Student: The target is lactoylglutathione lyase/methylmalonyl-CoA/ethylmalonyl-CoA epimerase from Clostridiaceae.

Target sequence: MIHKRLHHIGVIMPSLEEAEAFMKQFGLEVDHKGYVAPYHAHYIFTKMNENESESPLELLIPTEGVLAQYNKGRGGIHHICYEVDDVQAACDEFVSKGYEMLEKEVSQASPTMKINFVRPKYTHGILVEFMEITEPTEDYLK

Starting minibinder: MSRKGRKLTPEERRALRAGIRAYEEIAMALYKILGKYGKKMSPEERRALIRAALRLERVFQRVLDIVAEITGLNELQLFPNLDDLQ

The predicted pose of the binder on its target:
């Protein structure tokens, strides 16, 4: 599998207060934030360093559902995400090697992103996300 | 942690809850349409749908920010309070 980069590490935080405390503790700043309707979670993407040599964290603060119950409600590191040029092609390559994807189909996670995950059985217990940015968002946000 | 602000009336809380749920339903429907039919749309139709969905997300986030500022609650506190009003 060829990926463009490690896009982010997803971390579940049980509360906004804990997310803010964590960011203060490590000098992390908000790059952007929003709400992921399919997962019932707020998210905060942290700023990368000036030369963009770090991948951001995606701090997920779920309001309900299975993410809110993750690790008995304690949260923690949830997934790593590789950005790929074509998420369907990445999934097909993994399936051709005998691995299984978590979802049968690539899903639309936002207006400009498609995703799927590899079943952790095949990735040593690590939840690995493939993500494709399908459209540049900057032209739509003017 | 909590800041002083005014409490929402029960009617305001119900309206906000209804708006949040409507946004969630619309967003999830739009994402499903884009995922299922995006390749079958003309490029112009697909871009128009993406623009509408992104504008909806921005408006929703701005409304939540404004309500949080008025009430002194953070965004997560808005959701738990609304769930308690059922």
């Amino acid at each position: 599998m060829i990926h463009k980069r490690l896009h982010h590490i997803g971390v579940i935080m049980p509360s906004l207060e804990e997310a803010e405390a964590f960011m203060k503790q490590f000098g992390l700043e908000v790059d952007h934030k929003g709400y992921v309707a399919p997962y019932h979670a707020h998210y905060i993407f942290t700023k990368m360093n000036e030369n963009e040599s770090e991948s951001p964290l995606e701090l997920l603060i779920p309001t309900e559902g299975v993410l809110a119950q993750y690790n008995k409600g304690r949260g923690g590191i949830h997934h790593i995400c590789y950005e790929v040029d074509d998420v369907q092609a990445a999934c097909d390559e993994f399936v051709s090697k005998g691995y299984e994807m978590l979802e049968k189909e690539v899903s639309q996670a936002s207006p400009t992103m498609k995703i799927n995950f590899v079943r952790p059985k095949y990735t040593h217990g690590i939840l690995v996300e493939f993500m494709e940015i399908t459209e540049p968002t900057e032209d739509y946000l003017k | 942690m909590s800041r002083k602000g005014r409490k929402l009336t029960p009617e305001e809380r119900r309206a906000l809850r209804a708006g949040i749920r409507a946004y969630e339903e619309i967003a999830m429907a739009l994402y499903k349409i884009l995922g299922k039919y995006g390749k079958k749309m003309s490029p112009e139709e697909r871009r128009a749908l993406i623009r509408a969905a992104l504008r909806l997300e921005r408006v929703f986030q701005r409304v939540l920010d404004i309500v949080a500022e008025i009430t002194g609650l953070n965004e997560l506190q808005l959701f738990p309070n609304l769930d308690d009003l059922q």

Tutor: All structures here come from models, and the effects on binding are predicted from those interfaces, not measured.

Student: What does N74D/F79H do?

Tutor: The predicted effect is positive, so this candidate becomes the template. Binder Asn74, in a loop, touched target Leu16 and hydrogen-bonded to Glu17; Asp74 puts a like charge near that glutamate. In helix 3, Phe79 lay against target Tyr35, His42 and Thr63, while His79 only grazes Pro14. Both look like losses, but binder Ile20 and Tyr23 now reach target Tyr35, and binder Glu24 hydrogen-bonds to His40. The benefit may come from that reseating of helix 1.

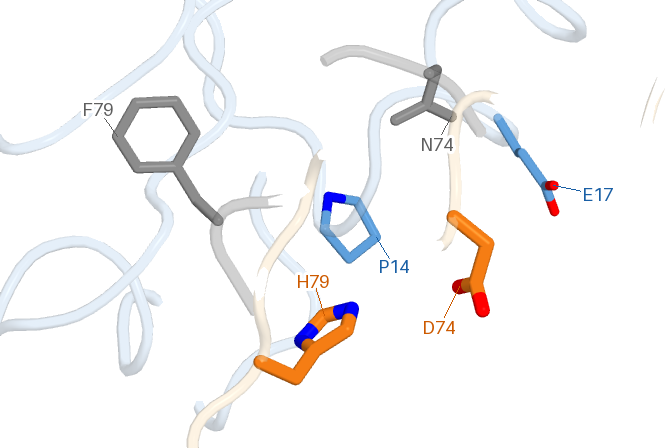
N74D/F79H near target Pro14 and Glu17, with the old binder overlaid on the new pose, old side chains gray, new ones orange and target residues blue. Here and below, any dashes link polar atoms that lie close in one sampled model; the description keeps to bonds found in a majority of the models.

Student: How about R58F in helix 2?

Tutor: It ranks worse, and the template stays. Arg58 rested on target Leu141 and hydrogen-bonded to its backbone. Phenylalanine cannot donate that bond and finds no lasting contact. Binder Ile20 and Leu76 also lose contacts, so the cost may extend beyond the edited site.

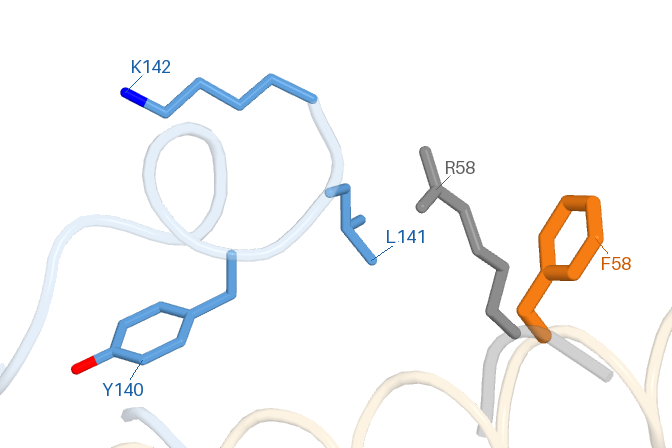
R58F beside target Tyr140, Leu141 and Lys142.

Student: And R51F/D74K?

Tutor: Predicted affinity falls, so neither edit is kept. In helix 2, Phe51 leans on target Tyr140 as Arg51 did. Lys74 removes the like charge near target Glu17 but forms no steady salt bridge, and binder Glu24 loses its bond to His40. A complementary charge seems of little use unless it engages its partner.

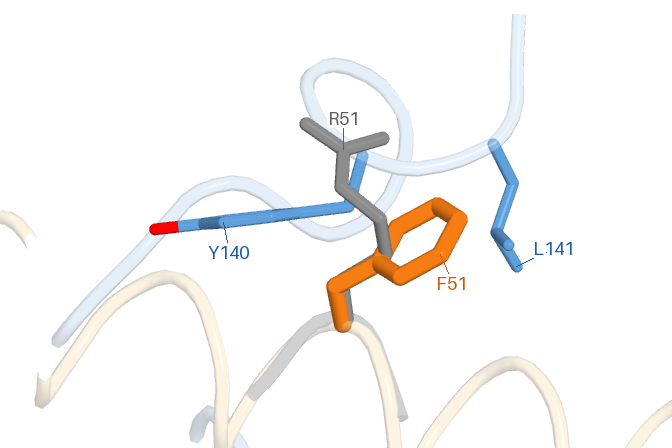
R51F beside target Tyr140 and Leu141.

Student: What happens with L76V?

Tutor: It ranks better and becomes the template. In the previous template, Leu76 touched target Leu16; Val76 sits against His42 and Ile61 instead. Binder Asp74 picks up Leu16, Glu75 reaches His42, and Glu57 hydrogen-bonds to the backbone of target Tyr35. The shorter hydrophobic side chain probably lets helix 3 settle more comfortably onto the target's strands.

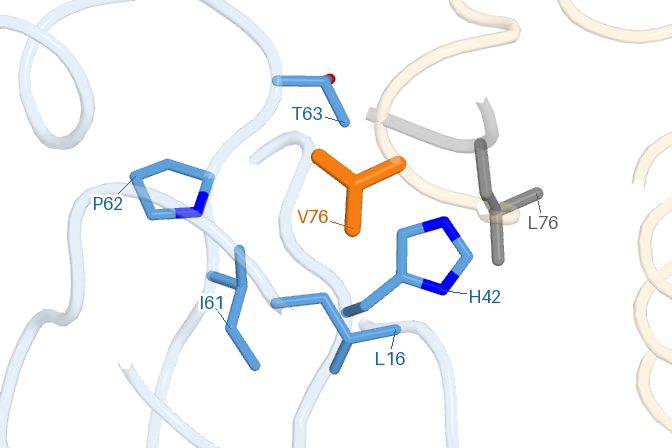
L76V among target Leu16, His42, Ile61, Pro62 and Thr63.

Student: What about Y23M/E57M?

Tutor: That is predicted to be severely damaging and is dropped. Tyr23 in helix 1 lay against target Tyr35, and Glu57 in helix 2 bonded to that residue's backbone. The methionines remove an aromatic ring and a polar group together. No reliable pose emerges, so their new contacts are unknown.

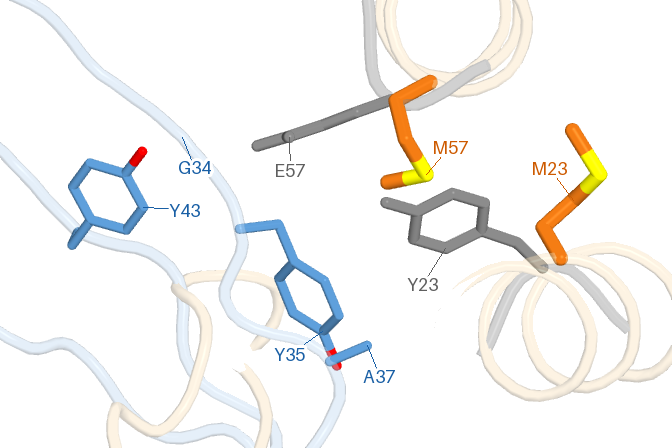
Y23M/E57M overlaid on the template's pose, near target Gly34, Tyr35, Ala37 and Tyr43.

Student: How does E57F/L64M fare?

Tutor: It ranks far worse, again without a trustworthy pose, and is discarded. Binder Leu64, in helix 2, only brushed target His42, while Phe57 cannot make the glutamate's backbone bond. Both this candidate and the previous one put a hydrophobic residue at 57, which suggests a need for polarity there, although neither isolates it.

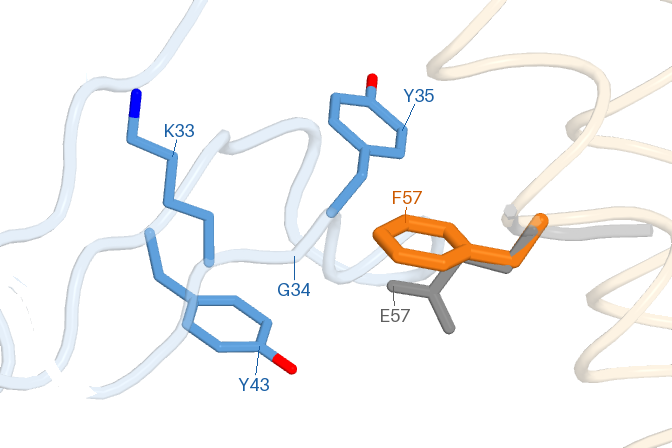
E57F overlaid on the template's pose, near target Lys33, Gly34, Tyr35 and Tyr43.

Student: What is the effect of I50P/A53S in helix 2?

Tutor: Strongly negative in the prediction, so the template stands. Ile50 touched target Glu135 and Tyr140; Pro50 touches Glu135 and Pro111. Ser53 meets Pro111 as the alanine did. Binder Arg46 loses its salt bridge to Glu135, and Arg47 leaves Tyr140. Proline lacks the backbone NH that a helix needs, so distortion is plausible, though serine may contribute.

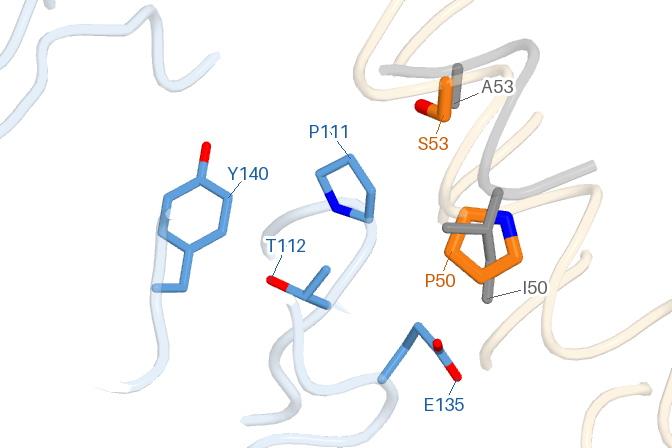
I50P/A53S near target Pro111, Thr112, Glu135 and Tyr140.

Student: And R55E, in the same helix?

Tutor: Predicted affinity falls, and the edit is left out. Neither side chain holds a steady target contact, so direct contacts do not explain this. Elsewhere, the backbone of binder Gly35 loses a hydrogen bond to target Gln108, hinting at an indirect effect of the new negative charge.

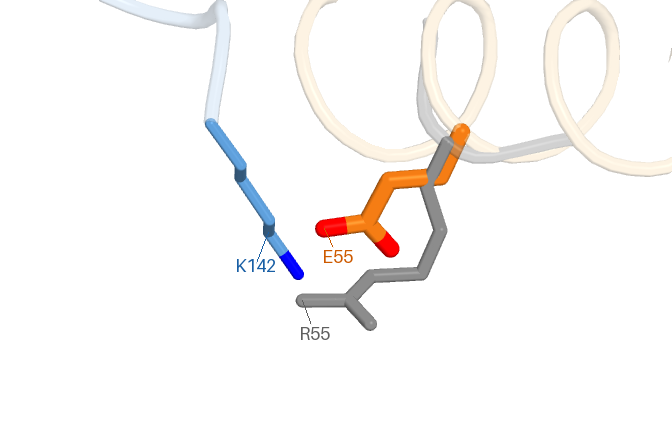
R55E with target Lys142.

Student: What does M28I/E75V give?

Tutor: The pair is predicted to be advantageous and enters the template. In helix 1, Ile28 covers target Ala37 and Pro38 just as Met28 did. In helix 3, Val75 keeps the glutamate's contact with target His42 but not Leu16. Nothing new is touched. Less flexible hydrophobic side chains may suit these surfaces, but neither edit can be credited separately.

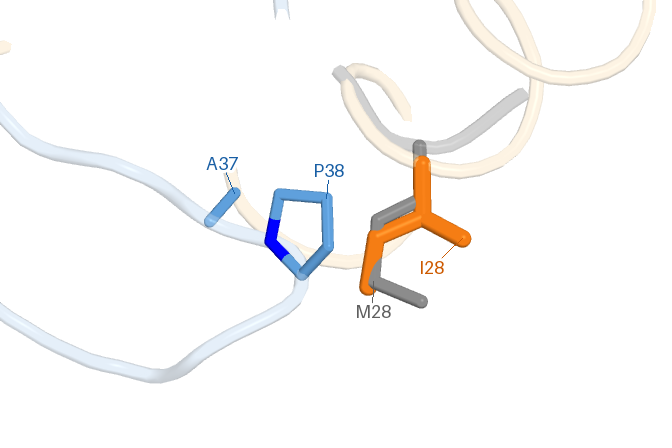
M28I against target Ala37 and Pro38.

Student: How about I50V/E69D?

Tutor: It is predicted to be tolerated, with no real gain, so the template is unchanged. Val50 preserves the isoleucine's contacts with target Glu135 and Tyr140, suggesting that a smaller hydrophobic residue suffices. Binder position 69, in helix 2, has no stable target contact with either acid.

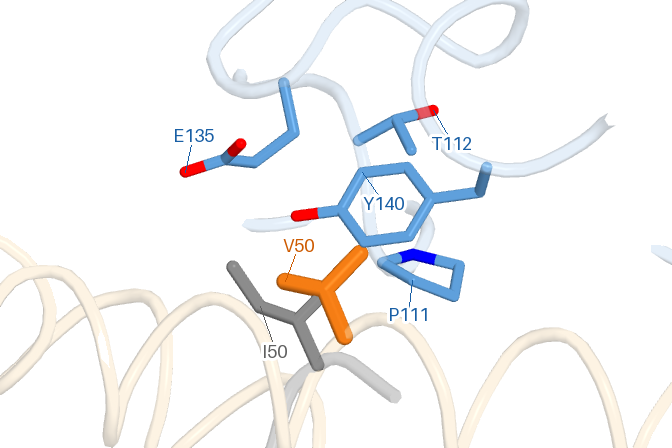
I50V near target Pro111, Thr112, Glu135 and Tyr140.

Student: What about P80R/D83I in helix 3?

Tutor: Predicted affinity rises, and both edits are carried forward. Neither Pro80 nor Asp83 engaged the target steadily. Arg80 hydrogen-bonds to the backbone of target Pro14 and Pro62 and rests on Thr63, while Ile83 lies against Thr63 and Glu64. Arginine is a long hydrogen-bond donor suited to exposed carbonyls, and isoleucine replaces a negative charge near a glutamate. Together they appear to extend the interface.

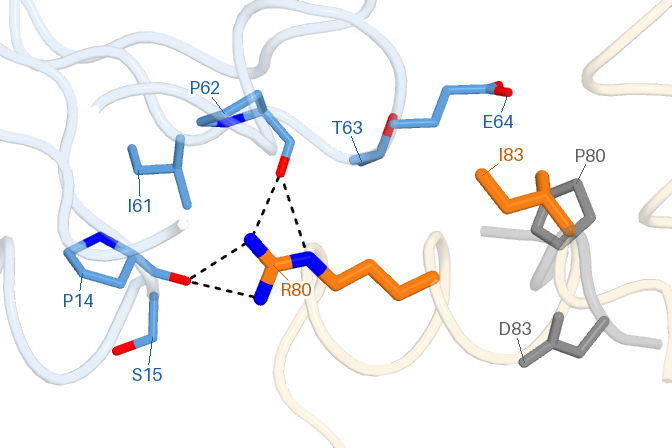
P80R/D83I near target Pro14, Ser15, Ile61, Pro62, Thr63 and Glu64, with the old binder overlaid on the new pose.

Student: And Q61N in helix 2?

Tutor: It ranks about level and is not adopted. The shorter amide still touches target Gly34. Around target Tyr35, binder Glu24 gains a contact while Tyr23 and Glu57 lose theirs, so those two interactions seem individually less than indispensable to the ranking.

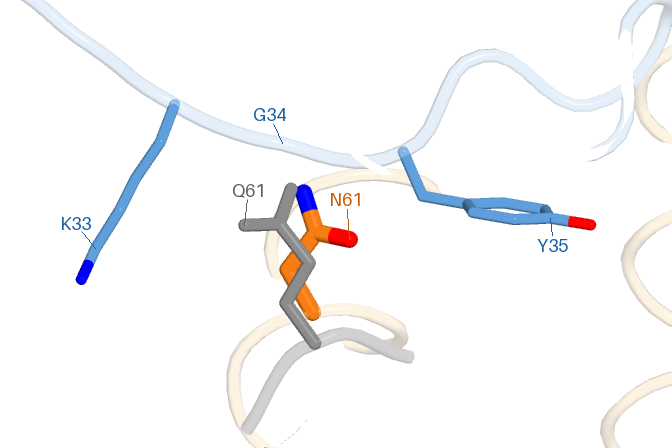
Q61N beside target Lys33, Gly34 and Tyr35.

Student: What happens with E24W/L54I?

Tutor: Predicted affinity falls sharply, so we keep the template. Glu24 hydrogen-bonded to target Tyr35 and His40, whereas Trp24 merely leans on Tyr35. In helix 2, Leu54 touched target Pro111 and Tyr140, but Ile54 holds neither. The pose shifts, and binder Arg21 loses its salt bridge to Glu64. A bulky ring in a polar site could be responsible, though the edits are not separated.

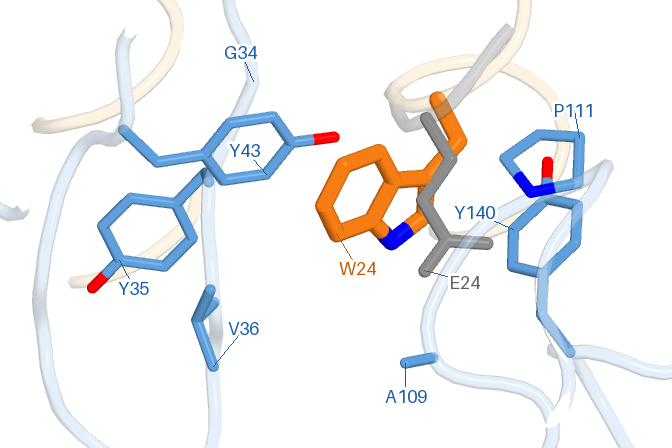
E24W with target Gly34, Tyr35, Val36, Tyr43, Ala109, Pro111 and Tyr140, with the old binder overlaid on the new pose.

Student: How does Y31N in helix 1 fare?

Tutor: The predicted effect is neutral, and Tyr31 stays. Its ring spans target Pro38 and the stretch from Gln108 to Pro111. Asn31 gives up the prolines, keeps Gln108 and Ser110, and hydrogen-bonds to the backbone of Ala109. That bond may compensate for the smaller contact surface.

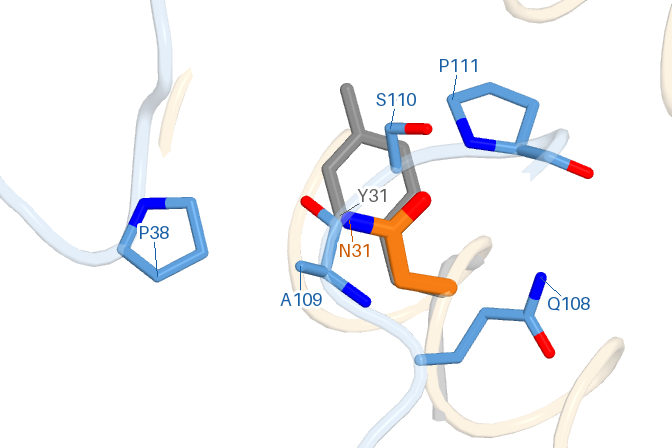
Y31N among target Pro38, Gln108, Ala109, Ser110 and Pro111.

Student: What about E24D?

Tutor: Predicted affinity holds steady, leaving the template as it is. Asp24 loses the bond to target His40, but keeps the one to Tyr35 and nestles against that residue. Both acids sit near the like charge of target Glu64. Either length seems workable.

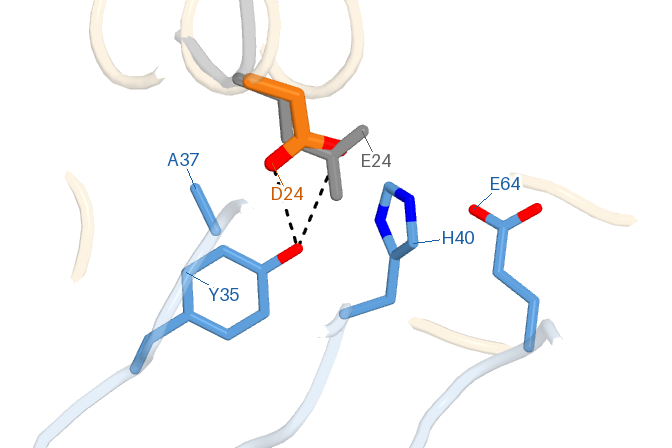
E24D near target Tyr35, Ala37, His40 and Glu64.

Student: And E24D/R58D?

Tutor: It also ranks about the same and is not kept. Asp24 behaves as before, while Asp58 gives up the arginine's contact with target Leu141. That contact therefore looks dispensable in this template, and the earlier cost of Phe58 may reflect the ring or the different template.

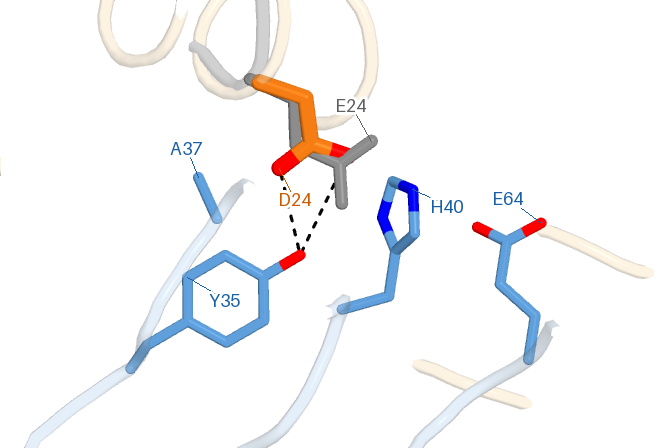
E24D from the paired edit, near target Tyr35, Ala37, His40 and Glu64.

Student: What does L54S/E57K do?

Tutor: It is predicted to be tolerated, without displacing the template. Ser54 retains target Tyr140 but loses Pro111. Lys57 trades the backbone bond at target Tyr35 for a hydrogen bond to Tyr43. Since even the opposite charge is accepted here, hydrogen-bonding ability at 57 may matter more than sign. Leucine at 54 is apparently not essential either.

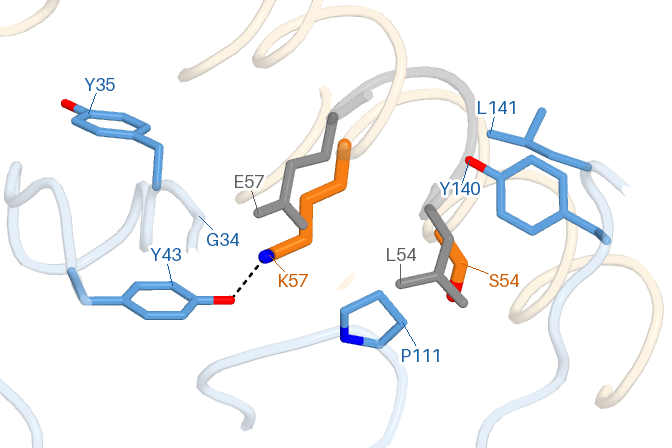
L54S/E57K near target Gly34, Tyr35, Tyr43, Pro111, Tyr140 and Leu141.

Student: How about R47V/R55S in helix 2?

Tutor: The ranking is essentially unchanged, and so is the template. Val47 makes fuller contact with target Tyr140, which Arg47 only skimmed, yet the pair brings no net benefit. Ser55, like the arginine, has no steady partner. This suggests that the earlier trouble at 55 came from adding glutamate more than from removing arginine.

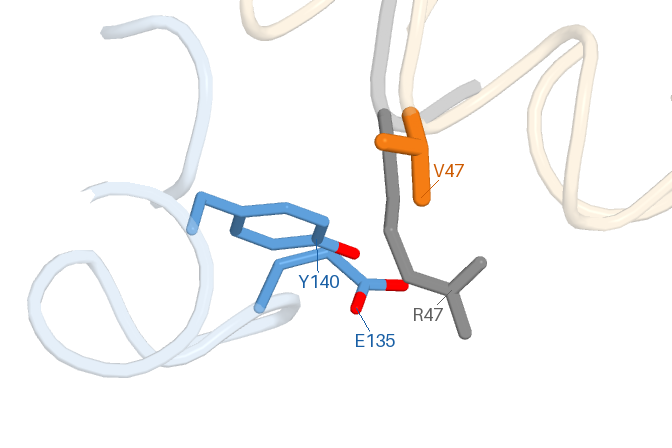
R47V beside target Glu135 and Tyr140.

Student: What is the effect of D74F/V75T?

Tutor: It is predicted to be very damaging and is set aside. Asp74 touched target Leu16, and Val75 touched His42. The edits put a large ring in the binder's loop and a hydroxyl in place of a methyl. Either might disturb the seating of helix 3, but with no dependable pose the cause remains uncertain.

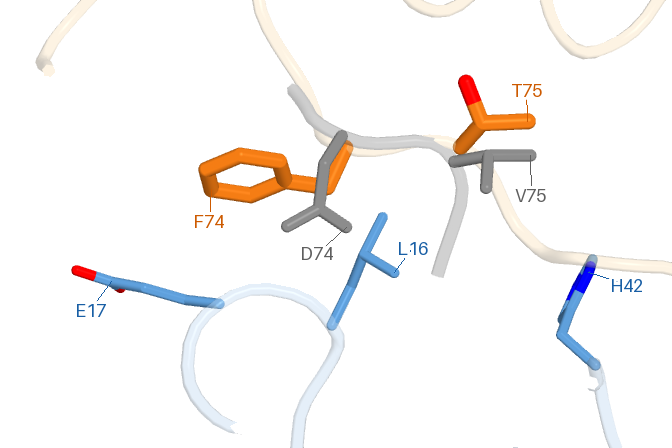
D74F/V75T overlaid on the template's pose, near target Leu16, Glu17 and His42.

Student: Which design comes out best overall?

Tutor: The template carrying M28I/N74D/E75V/L76V/F79H/P80R/D83I. It ranks far better than the start, and its predicted interface is confident.

Final sequence: MSRKGRKLTPEERRALRAGIRAYEEIAIALYKILGKYGKKMSPEERRALIRAALRLERVFQRVLDIVAEITGLDVVQLHRNLIDLQ

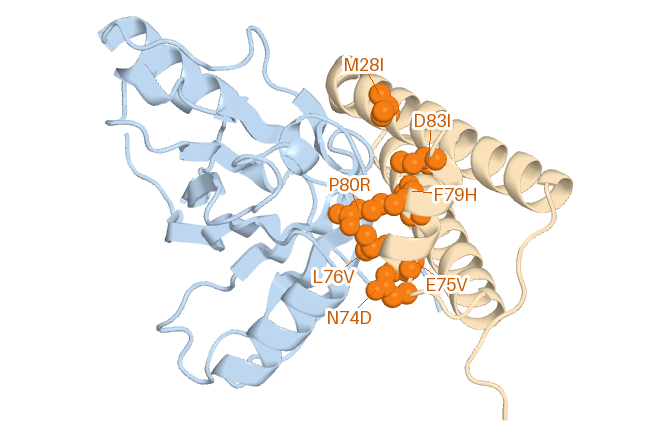
The final complex, with the target pale blue, the binder pale orange and side chains that differ from the start as orange spheres.

Student: So what does this target want from a binder?

Tutor: The predictions favor compact hydrophobic residues in helix 3: Val75 and Val76 over the target's Leu16, His42 and Ile61 patch, and Ile83 at Thr63 and Glu64. Beside them, binder His79 ends up hydrogen-bonding to His42, and Arg80 supplies donors to the target backbone. Of these, only Val76 has support from a lone edit.

Around target Tyr35, they favor an acid at binder 24 and a side chain able to hydrogen-bond at 57, with Tyr23 and Phe60 providing aromatic contact. Binder Ile28 covers Ala37 and Pro38, and either tyrosine or asparagine at 31 suits the Gln108 to Pro111 stretch. Toward target Glu135 and Tyr140, they favor an intact helix 2 with isoleucine or valine at 50, while binder Arg46 and Arg21 form salt bridges to Glu135 and Glu64.

They disfavor phenylalanine at 58 and glutamate at 55. From paired edits, and so less certainly, they also argue against proline at 50, tryptophan at 24, hydrophobic residues at 57, and lysine or phenylalanine at 74.